Substitutions in an antibody Fv against a DUF4911 protein

The surface this antibody covers belongs to a bacterial DUF4911 domain-containing protein. It comprises a lysine-bearing helix and neighboring strands that mix aromatic, aliphatic and acidic side chains. None of these binders was made or tested, so all structures and binding effects are computed predictions.

Target sequence: MSESVLRIYFPKEEIVFLQTLIESLEGKAMILYTYVEENVGIMDLSFDSKFSKDINSFLKEVSEYFPLIYEPVNFGNA

Starting Fv: VH: EVQLVQSGAEVKKPGSSVKVSCKASGYTFNNYAISWVRQAPGQGLEWMGEIIPIRGSTYYAQKFQGRVTITADESTSTAYMELSSLRSEDTAVYYCARGMGGAFDGLKYWGQGTLVTVSS VL: NFMLTQPHSVSESPGKTVTISCTRSSGSSGYSDVQWYQQRPGSAPTTVIYRDDKRPSGVPDRFSGSIDSSSNSASLTISGLKTEDEADYYCQSSDLRYAIAVFGGGTKLTVL

Numbering runs sequentially along each chain, without an antibody scheme. Binder residues are marked heavy or light. Initially, heavy CDR2 lies against target Y9, E37 and E71, while heavy CDR3 and light CDR1 and CDR2 gather around target K60. Each candidate modifies the working design, the best so far, and only improvements are carried forward.

The first candidate combines heavy R55->Y and light R97->E; relative to the start, predicted binding is about unchanged. In heavy CDR2, tyrosine replaces a salt bridge to target E37 with a hydrogen bond, keeps the packing against Y9, and removes a positive charge near target R7. These effects may cancel. The light CDR3 substitution gives up only a glancing contact.

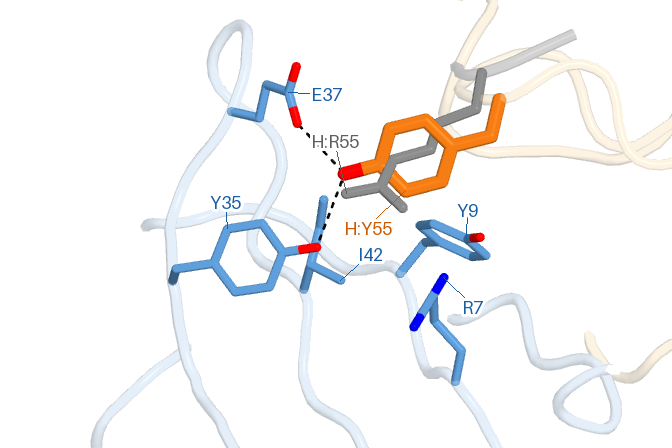
Heavy R55->Y with target R7, Y9, Y35 and E37, with the old side chain gray, the new one orange and the target's residues blue. In every panel, a dashed line is a polar contact in that particular model; the text goes by what most predictions agree on, which may be fewer bonds.

Pairing heavy R55->Y with light D33->W greatly weakens predicted affinity. No reliable pose emerges. Since the tyrosine was tolerated before, suspicion falls on the bulky tryptophan, which removes light CDR1's salt bridge to target K60.

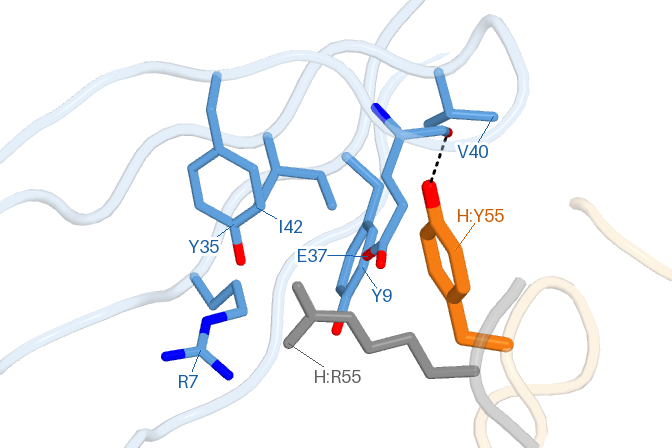
Heavy R55->Y near target Y9, E37, V40 and I42.

With light L96->V and Y98->L in CDR3, the Fv is predicted to bind more readily, and both substitutions are kept. The contacts do not explain the gain: leucine at light 96 rests against target L6, Y70 and P72, the shorter valine only grazes the surface, and light 98 makes no steady contact either way.

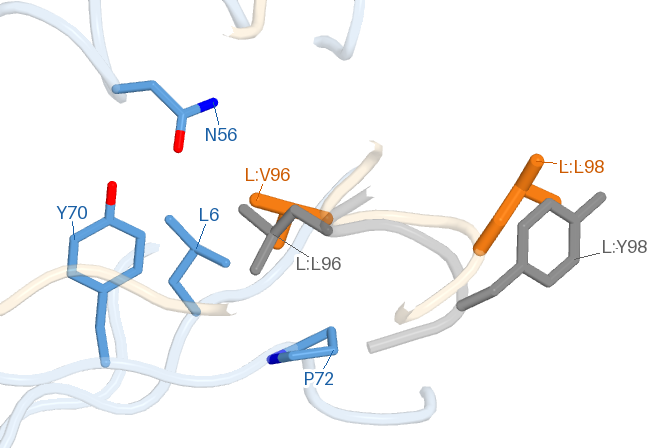
Light L96->V and Y98->L with target L6, N56, Y70 and P72.

Light S32->Y makes the modelled binder less sticky. This CDR1 position exchanges a faint contact with target K60 for one with K53, and heavy A103 shifts its packing from target Y70 to E71. The ring seems to add bulk without finding a useful partner.

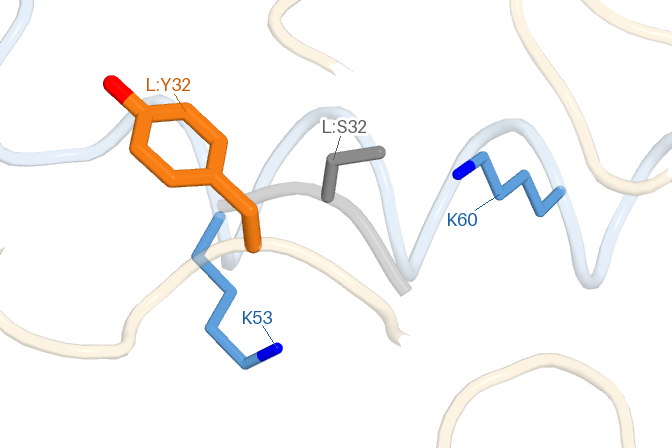
Light S32->Y beside target K53 and K60.

With heavy M100->D and light S29->I, predicted binding improves, giving a new working design. The aspartate in heavy CDR3 just reaches target K60, and the isoleucine in light CDR1 brushes target K53. The pose shifts: heavy Y59 gains a hydrogen bond to the target P72 backbone, and light Y31 trades target K53 for S49. Negative charge near a lysine may help, but neither substitution is tested alone.

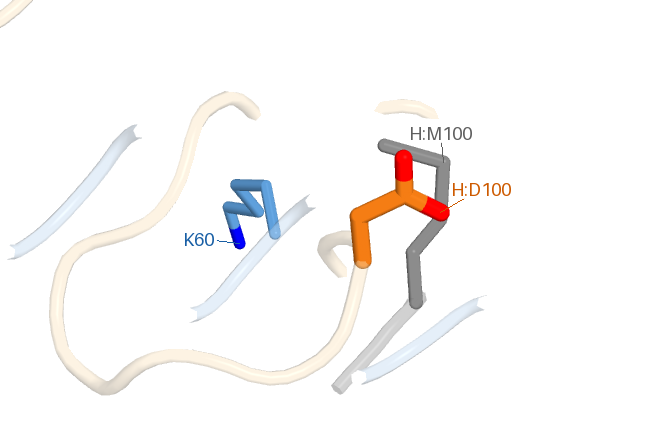
Heavy M100->D with target K60.

Heavy R55->W with light R51->K sharply lowers expected affinity. The heavy arginine had paired with target E37, and the light CDR2 arginine had lain against target K60. Without them the Fv has no dependable placement. Lost charge pairing or added bulk could contribute, but the two substitutions cannot be separated.

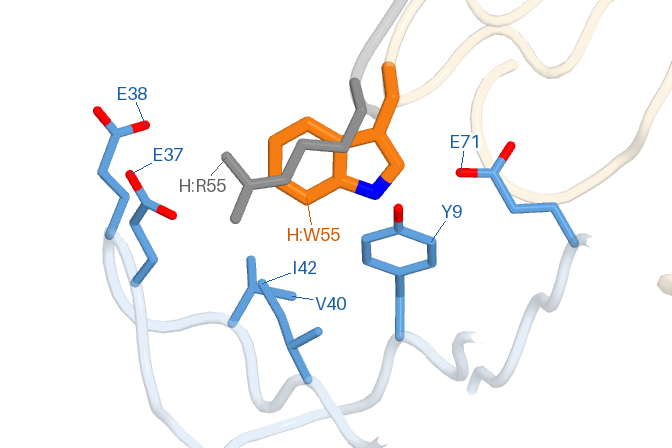
Heavy R55->W among target Y9, E37, V40 and I42.

Carrying heavy I54->L and D105->S, the Fv is predicted to bind about as before. The CDR2 leucine keeps target Y9 and exchanges V40 for I69, a similar hydrophobic partner. The CDR3 serine loses the salt bridge to target K60, but heavy D100 forms one instead, apparently compensating.

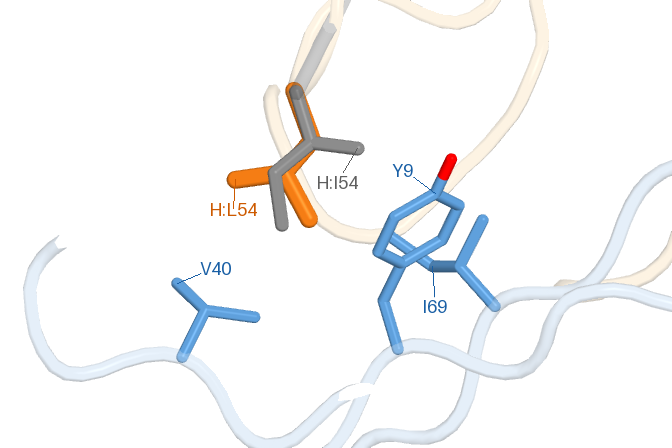
Heavy I54->L with target Y9, V40 and I69.

Light I29->F leaves the modelled binder about as sticky. A slight touch on target K53 becomes a backbone hydrogen bond, and heavy D100 settles against target K60. A backbone bond needs no aromatic ring, so the larger side chain may add little.

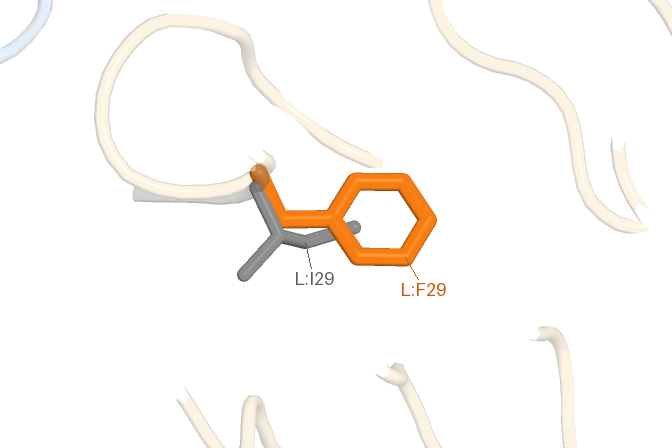
Light I29->F, with no target residue close enough to draw.

Under heavy N31->I and G102->W, predicted binding deteriorates severely. The CDR1 asparagine had skimmed target P67 to I69, and the CDR3 glycine target K60 and Y70; now no credible complex forms. Tryptophan may crowd a loop lying close to the target, though the isoleucine may also contribute.

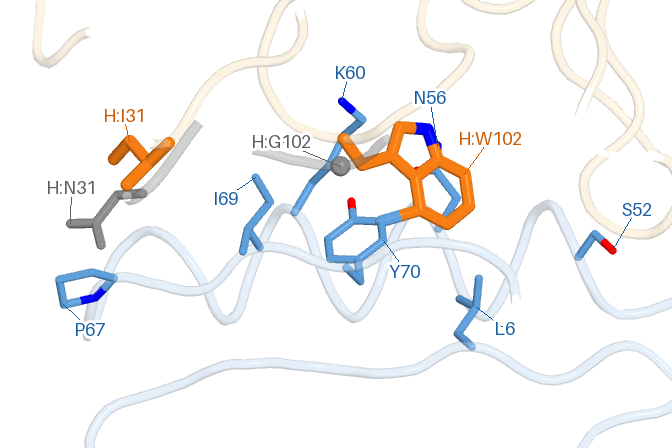
Heavy G102->W and N31->I with target N56, K60, P67 and Y70.

Heavy I52->D with heavy A103->Y greatly reduces computed affinity. Both original residues press against target E71, and the alanine also shares a backbone hydrogen bond with target Y70. The new pose is uncertain, but repulsion between aspartate and glutamate and crowding by tyrosine are both plausible.

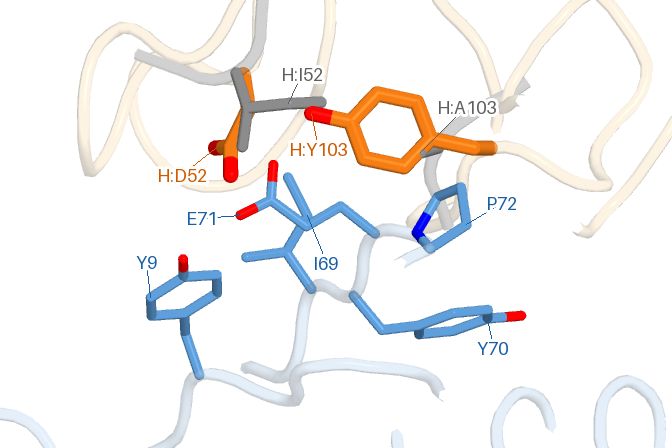
Heavy A103->Y and I52->D near target I69, Y70 and E71.

With heavy G102->S and light D52->E, the Fv is expected to bind less readily. Serine adds a hydrogen bond to target K60 and packing against Y70, while the light CDR2 glutamate preserves a salt bridge to target K53, which light D33 now also pairs with. However, light S32 loses its backbone hydrogen bond to that lysine, and light R51 brings its positive charge near target K60. Such indirect costs may outweigh the added contacts.

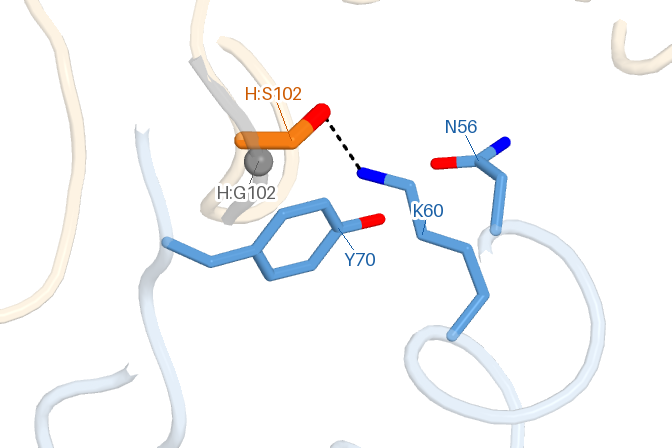
Heavy G102->S with target N56, K60 and Y70.

Heavy G101->H makes the modelled binder neither clearly more nor less sticky. Where the CDR3 glycine made only faint contacts, histidine lies against target S63 and L68 and hydrogen bonds to the backbone of L68 and Y70. There seems to be room, though burying polar groups may cost what the bonds return.

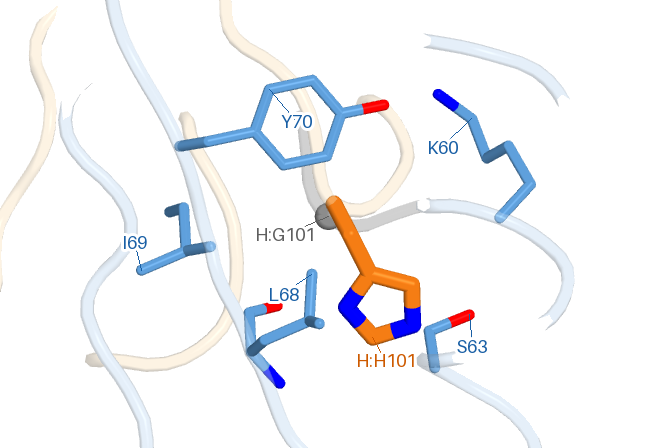
Heavy G101->H beside target S63, L68 and Y70.

For heavy G102->R with heavy D105->T, predicted binding falls far below the working design's. No trustworthy pose is found. The pair removes a salt bridge to target K60 and puts a long, positive side chain near that lysine. Since serine was tolerated at heavy 105, arginine is the likelier cause.

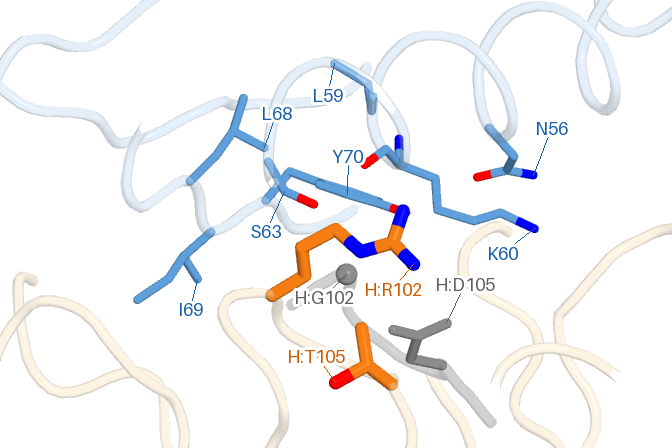
Heavy G102->R and D105->T with target N56, K60 and Y70.

Heavy D105->L with light S32->Y leaves predicted affinity roughly as it is. Leucine meets target N56 and Y70, while heavy D100 again takes over the salt bridge to target K60. Tyrosine trades the backbone bond to target K53 for packing against S52. Its earlier penalty is either absent or offset in this setting.

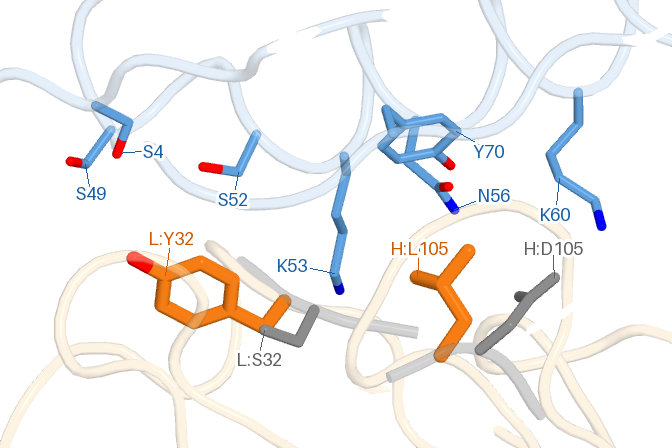
Heavy D105->L and light S32->Y with target S52, K53, N56, K60 and Y70.

After heavy N31->L, the Fv is predicted to bind less readily. Leucine turns faint contacts into packing against target F10, P11 and P67, but heavy Y59 loses its hold on target P72, and light S32 its bond to target K53. A closer fit at one edge may pull other parts out of place.

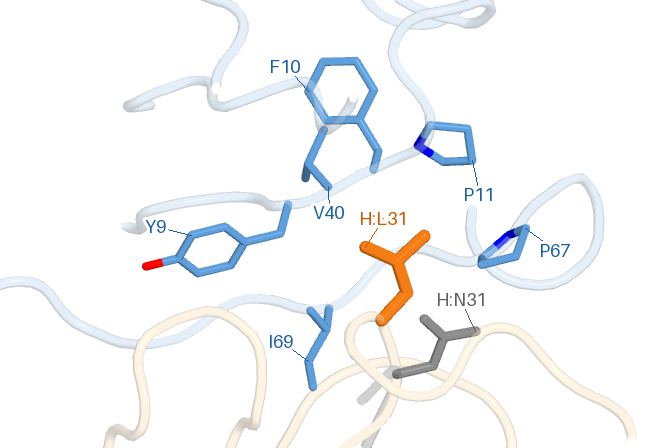
Heavy N31->L near target F10, P11 and P67.

Light V96->L makes the modelled binder stickier and enters the working design. Valine had come to rest against target P72, whereas the restored leucine reaches target L6. That longer hydrophobic reach may explain the gain, which comes despite heavy I52 losing its packing against target I69.

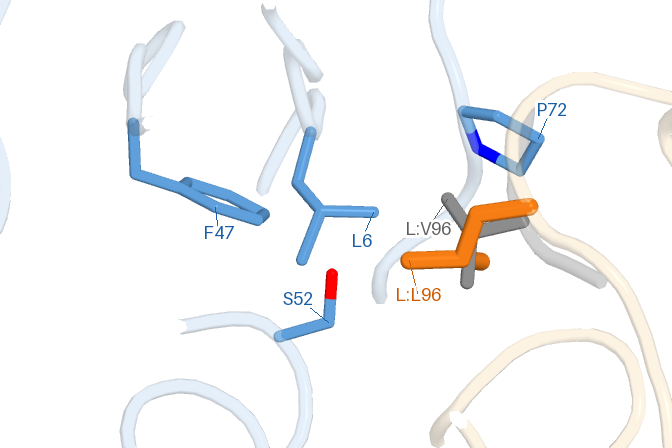
Light V96->L with target L6, F47 and P72.

With heavy S57->R and light S32->D, predicted binding deteriorates. The heavy CDR2 serine's hydrogen bond to target E71 gives way to simple packing, with the arginine's charge close to target R7. The light aspartate loses the backbone bond to target K53 and forms no salt bridge. Either substitution could be responsible.

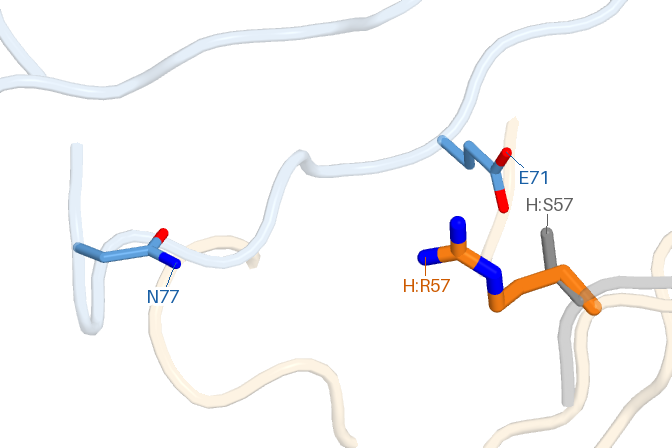
Heavy S57->R with target E71 and N77.

The best design overall carries heavy M100->D, light S29->I and light Y98->L, with light 96 back at leucine. It has a confidently modelled interface and is predicted to bind far better than the start. The benefit of restoring leucine suggests that light Y98->L drove the earlier paired gain, although the background changed in between.

Final Fv: VH: EVQLVQSGAEVKKPGSSVKVSCKASGYTFNNYAISWVRQAPGQGLEWMGEIIPIRGSTYYAQKFQGRVTITADESTSTAYMELSSLRSEDTAVYYCARGDGGAFDGLKYWGQGTLVTVSS VL: NFMLTQPHSVSESPGKTVTISCTRSSGSIGYSDVQWYQQRPGSAPTTVIYRDDKRPSGVPDRFSGSIDSSSNSASLTISGLKTEDEADYYCQSSDLRLAIAVFGGGTKLTVL

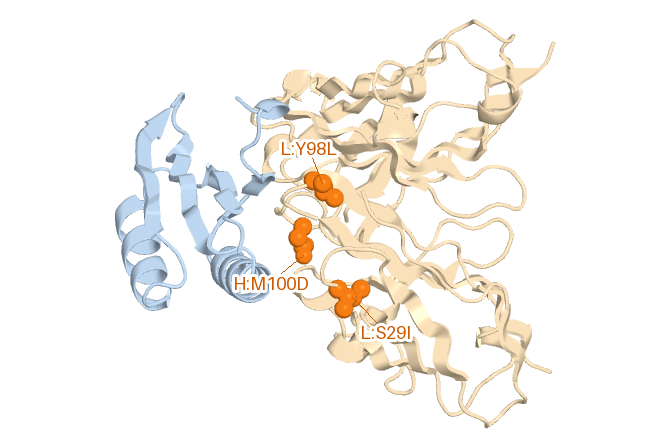
The final complex, with the target pale blue, the binder pale orange and side chains that differ from the start as orange spheres.

Along the target's strands, the predictions favor aliphatic side chains at heavy 52 and 54, and hydroxyls at heavy 57 and 59 to hydrogen bond with target E71. Heavy 55 suits arginine or tyrosine, either of which covers target Y9 and bonds to E37. Heavy CDR3 pairs its backbone with target Y70 and fares best with glycine at 102 and alanine at 103, though 101 accepts histidine. Heavy F104 covers target P72, and leucine at light 96 reaches target L6.

Along the helix, they favor acidic partners for the lysines: light D52 for target K53, and aspartate at heavy 105 or 100 for target K60. Light S32, D33 and R51 complete this polar patch, and the best design retains aliphatic residues at light 29 and 98.

The predictions argue against bulk at heavy 102, heavy 103 and light 33, and against placing like charges together, though this evidence comes from paired substitutions. They also disfavor extra hydrophobic packing, as at heavy 31, when it comes at the expense of hydrogen bonds elsewhere.